Reshaping a helical minibinder against a DUF4280 protein

The target was a DUF4280 domain-containing protein from Planctomycetota, possibly just one domain of the full protein. Its binding site lay in loops, where hydrophobic and aromatic side chains mixed with acidic ones. All structures and binding outcomes described here came from computation, not from experiments.

Target sequence: MAGNAVNSGTSTIKCSYGSAPVPFLNVENPSYMVGETPGGTIGNAIPFTNIPTFGQCMCMDNPENAAFDETGVYAPCVPVTESWIPDEPNITFQGLPVLDKATKCMCDWGGEISVETASEIGDFVS

Starting binder, 94 residues: NEVLRELRRRVYEVVKEFLKREAKGGIRLSEADLEVVLLIARAYSNKAFYRRYGREYRREGIVEISEEELEKVIEEALEKARENLRLYIRARNQ

Co-folded model of the target and the binder:
Amino acid sequence: MAGNAVNSGTSTIKCSYGSAPVPFLNVENPSYMVGETPGGTIGNAIPFTNIPTFGQCMCMDNPENAAFDETGVYAPCVPVTESWIPDEPNITFQGLPVLDKATKCMCDWGGEISVETASEIGDFVS
Amino acid sequence: NEVLRELRRRVYEVVKEFLKREAKGGIRLSEADLEVVLLIARAYSNKAFYRRYGREYRREGIVEISEEELEKVIEEALEKARENLRLYIRARNQ
């Protein structure tokens, strides 16, 4: 449901060119909690630290896929990401918009990273 | 592309020296963690290159830059890679 906050380990994310959904991770900024694990902000888009590999990358604009026409094998996903695009930019933690079910992130190859499952906790701050 | 290959090589060498210093500090990484660390280095090398030269490379098939320009791209890649690597390594060794 849009507006539900994303938290570490239990929430999952997916990429439009990835082969599998993966957990969202935030172990480095435990100050903002959503239930029993840290929640996320738009700054939590660090490759591997926050956004694990989505398995294989099926995007042909990814230069690592140059050999696909010969091999039939997609390259491993190496997420190249910077920041999430906030859904509710006015809902912040320490000045950074928080992540929720509707938040998106774009990798540099054009893959859309989205929330597959979020927490059941709203992303409001009162 | 010879510039991208050299960029990756030089970033990789610096990351390897970083790992040696962390190992002397008692940090222990599995072989799988080491592979991830190297993929992080590759990700930021690709990002720095394509941010600056991606349009030219797609249009021309080749990019030629000065050593001074290459040093700037290396520094950009390393700045981001080191921050990510410190966070990743800390998370894996808690």

The binder's second helix ran across the site. Its V36 and I40 rested on target F48, Y44 on target P47, L39 and A43 on target V78, N46 on target W109, and Y50 on target P63 and W109. Binder R42 and K47 paired with target carboxylates, as did R8 on the first helix and K80 on the third. Further along the third helix, N84 and Y88 met the target's I46 to F48 stretch. Each variant was made from the running best and compared with it.

The first variant, K47L, had lower predicted affinity than the starting design. The lysine had lain against target V80 and E82 and formed salt bridges with target E82 and D108. Leucine offered a hydrophobic surface but no charge, probably a poor trade beside two carboxylates. The variant could not be placed confidently on the target.

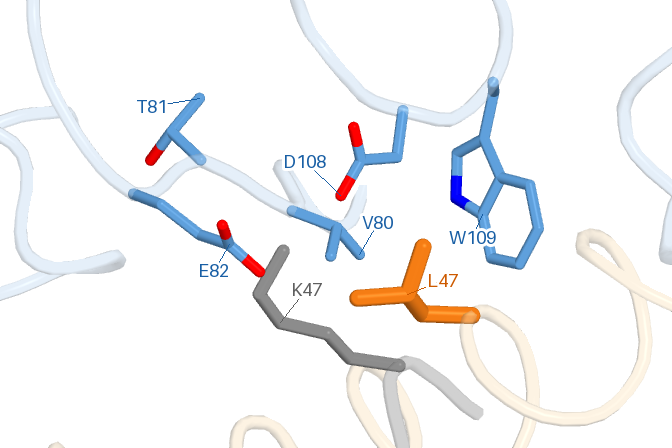
K47L near target V80, E82 and D108, with the old side chain in gray, the new one in orange and target residues in blue. The close-ups each come from a single predicted structure, whose polar contacts are dashed; only those that persist from model to model count as bonds in the text.

With L39K, predicted affinity fell sharply. Binder L39, on the second helix, had packed against target V78. No reliable pose emerged for the lysine version, but pressing a charged group toward a valine would plausibly cost water contacts without supplying a partner in return.

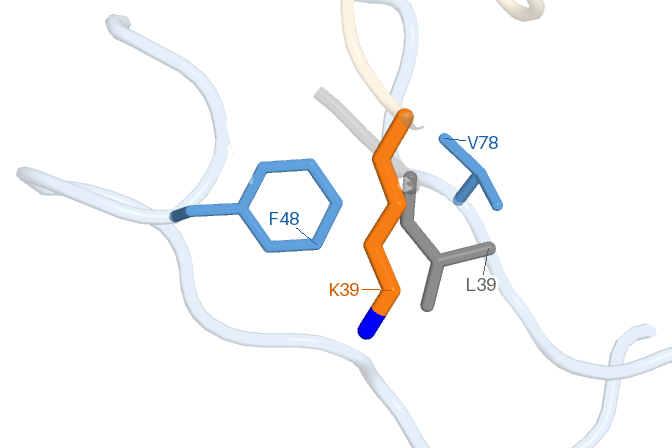
L39K beside target F48 and V78.

L39I+Y44N also gave a much lower predicted affinity, and its binding position was uncertain. Isoleucine changed the branching of the side chain facing target V78, while asparagine removed the ring that had covered target P47. Either could have loosened the second helix's fit, and the two effects could not be separated.

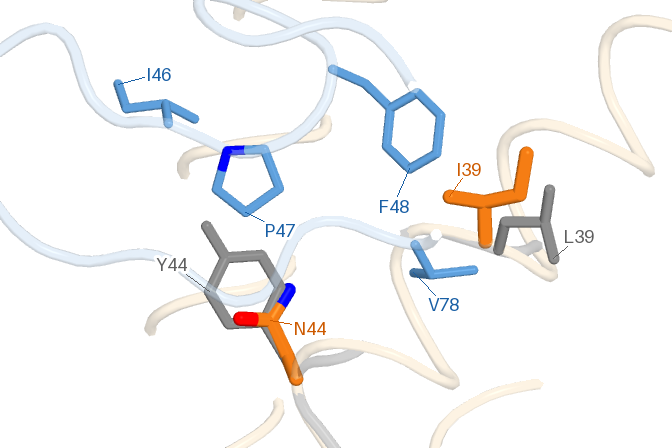
L39I+Y44N laid onto the earlier design's pose, with target I46, P47, F48 and V78.

K47A lowered predicted affinity and left no dependable model of the complex. Alanine could neither reach target V80 nor pair with target E82 and D108. Since a large and a small nonpolar replacement both fell short, the lost positive charge was the likeliest shared cause.

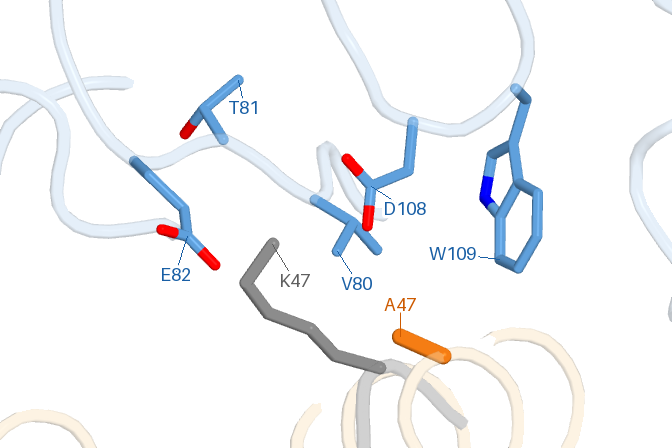
K47A shown with target V80, E82 and D108.

Predicted affinity was higher for N84Y+A91V, which became the running best. On the third helix, N84 had touched target I46 and hydrogen bonded to the backbone of target P47. Tyrosine packed on both residues and reached the backbone of target T81 for its hydrogen bond. A91 had only grazed target V27, whereas valine settled against target E28 and T49. Meanwhile, contact with target V80 passed from binder K47 to Y44. The larger side chains seemed to fill out this part of the interface, though neither could be credited alone.

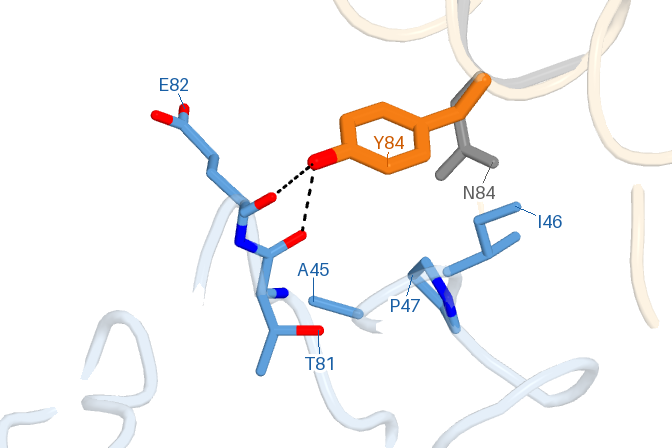
N84Y with target I46, P47 and T81, the old binder laid onto the new pose.

R42K brought a large drop in predicted affinity, with no trustworthy pose. On the second helix, R42 had both packed against target E64 and formed a salt bridge with it. Lysine kept the charge, so the loss suggested a need for arginine's extra reach or its flat guanidinium group, which can offer a carboxylate two hydrogen bonds at once.

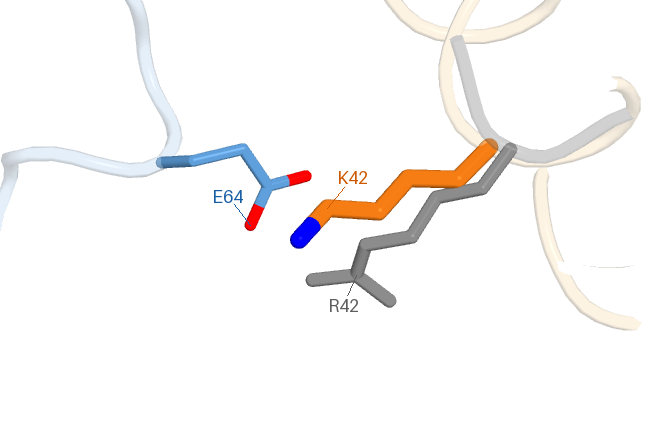
R42K laid onto the earlier design's pose, next to target E64.

For A43R, the predicted affinity was far below that of the running best. The alanine's methyl group had sat directly on target V78, in the middle of the second helix's binding face. A long, charged arginine probably had no room there, although the modelled complex was too uncertain to show a specific clash.

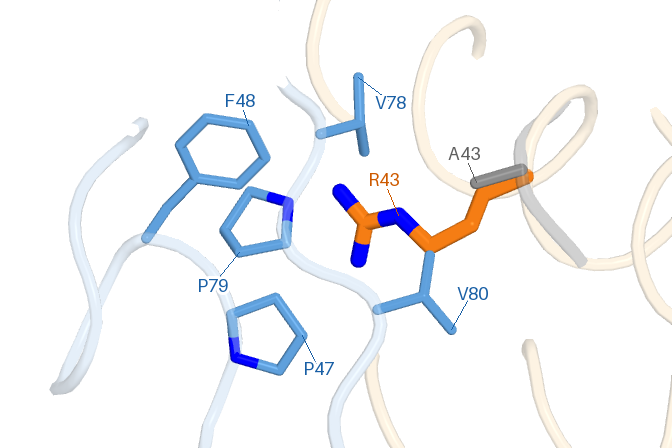
A43R laid onto the earlier design's pose, among target P47, F48, V78 and V80.

The pair R42N+R58N likewise came out much lower in predicted affinity and lacked a convincing pose. Short, neutral asparagine could not reproduce the salt bridge from binder R42 to target E64. R58, further along the same helix, had only brushed target D61. Together with R42K, this made position 42 the stronger suspect, without clearing position 58.

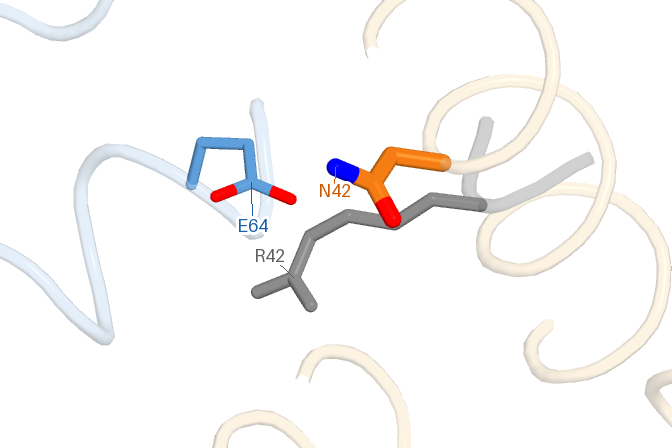
R42N and target E64.

K80S+Y88K cut predicted affinity steeply. Serine gave up the salt bridge between binder K80 and target E82. Lysine replaced a third-helix ring that had packed on target F48 in the starting design, though in the running best it made only glancing contact with target P47 and T49. The variant had no well-defined placement, and either substitution could have been responsible.

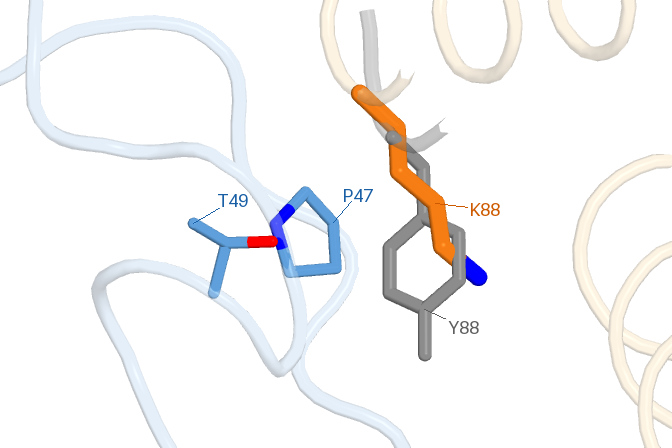
Y88K laid onto the earlier design's pose, near target P47 and T49.

A43M, too, was predicted to have much lower affinity, and its pose was unresolved. Methionine is flexible and hydrophobic, so its chemistry should have suited target V78. That it fared poorly, as arginine had, pointed to size: alanine probably let the helix lie close against the target.

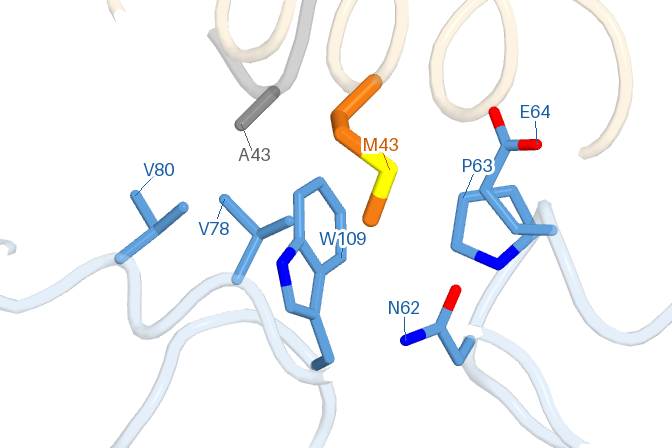
A43M surrounded by target P63, E64, V78, V80 and W109.

Y84R left predicted affinity essentially unchanged. Arginine preserved the tyrosine's packing on target I46 and P47 and its hydrogen bond to the target T81 backbone, and added a salt bridge with target E82. Binder L87 gained contact with target E28, I46 and T49, while V91 lost target E28. The position appeared to accept either long side chain with a polar tip, and the extra charge pair brought no net benefit. Tyrosine stayed.

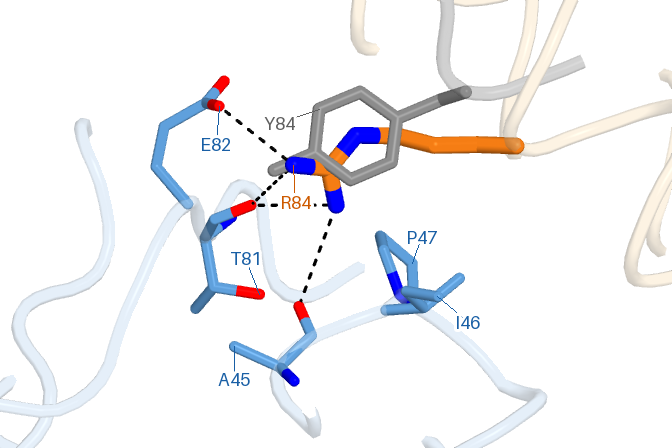
Y84R with target I46, P47, T81 and E82.

Predicted affinity dropped a long way with I40F. The isoleucine, on the second helix, had packed against target F48. Two aromatic rings can stack well, but they need space and the proper angle, and this spot may have offered neither. Without a credible pose, crowding remained an inference.

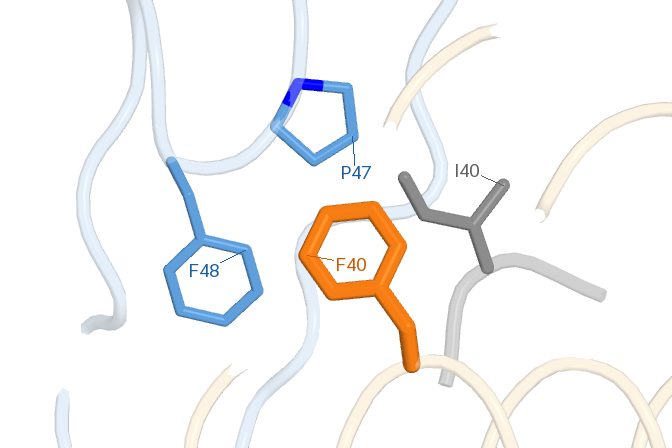
I40F beside target P47 and F48.

R8Q resulted in far lower predicted affinity and no firm placement on the target. Binder R8 had reached from the first helix to form a salt bridge with target E64, the same glutamate held by R42. Glutamine can hydrogen bond but is shorter and neutral, so the result suggested that both arginines mattered there.

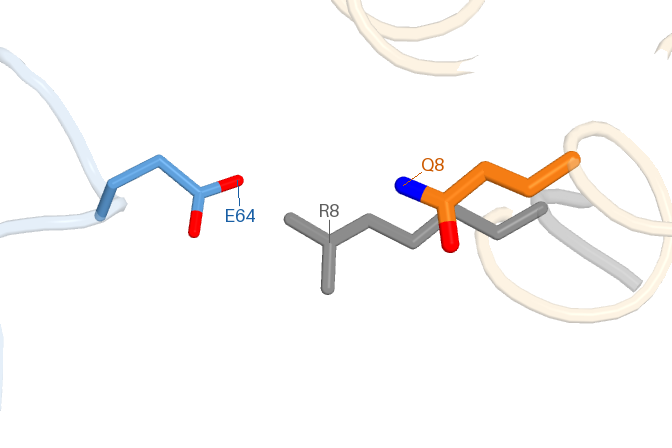
R8Q and target E64.

L87M made no real difference to predicted affinity. The third-helix leucine had been at the limit of contact with target I46, and methionine packed against it more definitely. Exchanging one medium-sized hydrophobic side chain for another was apparently tolerated, but the closer touch did not pay, and leucine was retained.

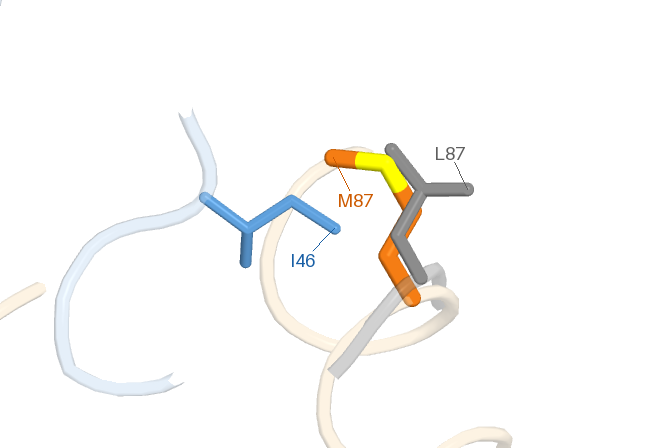
L87M next to target I46.

Y50L raised predicted affinity by a wide margin and was carried into the running best. Leucine packed on target P63 and W109, just as tyrosine had. Elsewhere, binder L39 picked up target P76, Y44 packed on target P47, and L87 on target I46, while R42 lost its packing on target E64 and V91 lost target E28. A smaller, fully nonpolar side chain may have let the second helix seat better, but the contacts alone did not explain so large a gain.

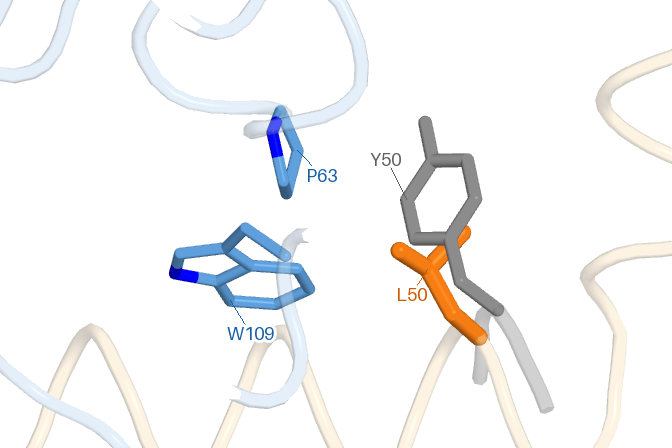
Y50L against target P63 and W109.

V36A+I40L was lower in predicted affinity. Both second-helix positions still touched target F48, and leucine also reached target P47. Alanine offered less surface and leucine branched differently from isoleucine, so the fit around the ring may have suffered even though no partner was lost. This variant could not tell which substitution was at fault.

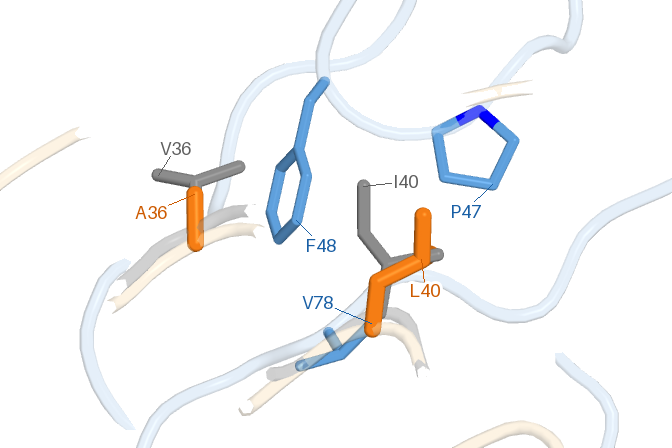
V36A+I40L with target P47, F48 and V78.

With L87V, predicted affinity rose, giving a new running best. Leucine had by then been packing on target I46 and T49, and valine packed on target E28 and I46 instead. Binder Y44 gained a hydrogen bond to the target T81 backbone, K47 regained target V80, and V91 regained target E28, while L39 let go of target P76. The shorter side chain plausibly allowed neighboring residues to draw closer to the target.

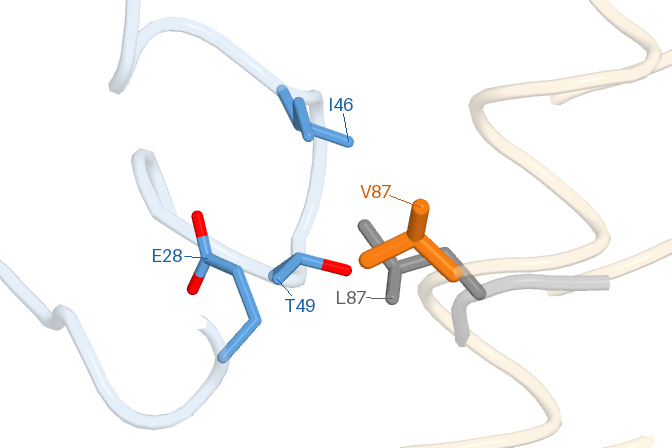
L87V among target E28, I46 and T49.

V87F sent predicted affinity much lower. Phenylalanine kept the contacts with target E28 and I46 and added target T49, but binder V91, one turn along the helix, lost target V27. The ring may have propped the third helix away from the surface. That reading fit the whole series at position 87, where valine did best, leucine and methionine were comparable, and the bulkiest residue did poorly despite touching more of the target.

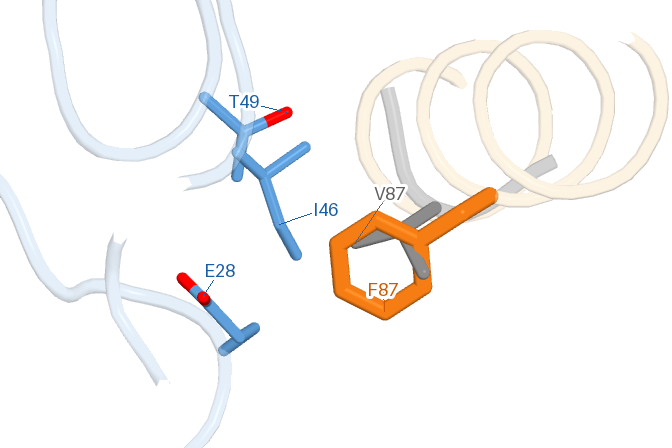
V87F among target E28, I46 and T49.

V36A+L78M had about the same predicted affinity as the running best and was not kept. Alanine still touched target F48, and binder position 78, on the third helix, had no persistent target contact as either residue. Binder L39 regained target P76, while K47 lost target V80 and V87 lost target I46. The apparent tolerance of V36A hinted that I40L had caused the earlier decline, although both the accompanying substitution and the parent design differed.

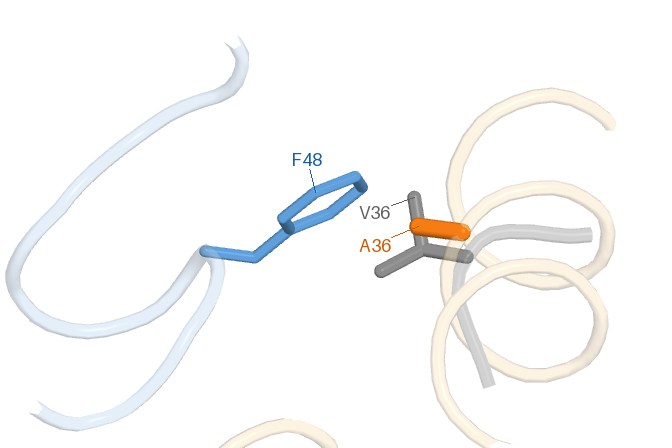
V36A beside target F48.

The best design overall was Y50L+N84Y+L87V+A91V. It had a confidently modelled interface and much higher predicted affinity than the starting binder.

Final sequence: NEVLRELRRRVYEVVKEFLKREAKGGIRLSEADLEVVLLIARAYSNKAFLRRYGREYRREGIVEISEEELEKVIEEALEKAREYLRVYIRVRNQ

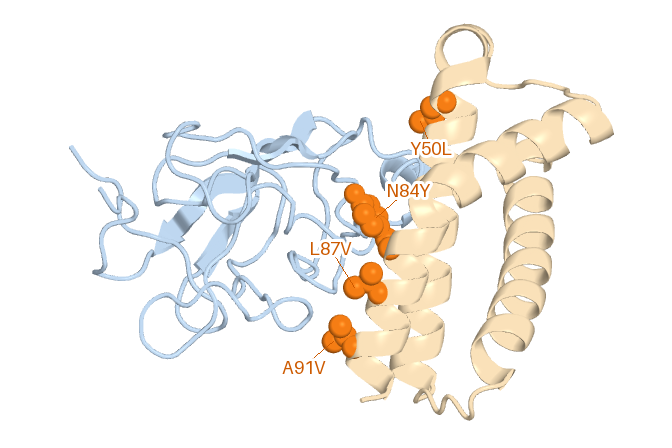
The final complex, with the target in pale blue, the binder in pale orange and the side chains that differ from the start as orange spheres.

For this target, the predictions favored a close-fitting hydrophobic helix face flanked by positive charges. Target E64 was best served by arginines at binder positions 8 and 42, and target E82 and D108 by lysine at 47. Along the second helix, the preferred side chains were leucine at 39 and a small alanine at 43 against target V78, isoleucine at 40 against target F48, and leucine rather than tyrosine at 50 against target P63 and W109. Binder position 36 appeared to accept valine or alanine.

On the third helix, the predictions favored tyrosine or arginine at 84 over target I46 and P47, and a compact valine at 87 against target E28 and I46. Valine at 91, facing target V27 and E28, came in as part of a successful pair. Binder Y44, K80 and Y88 looked worth keeping, though each was replaced only alongside another substitution. The changes to avoid, by these predictions, were neutralizing binder position 8 or 47, shortening the arginine at 42, putting a charge at 39, enlarging 43, and placing a bulky ring at 40 or 87.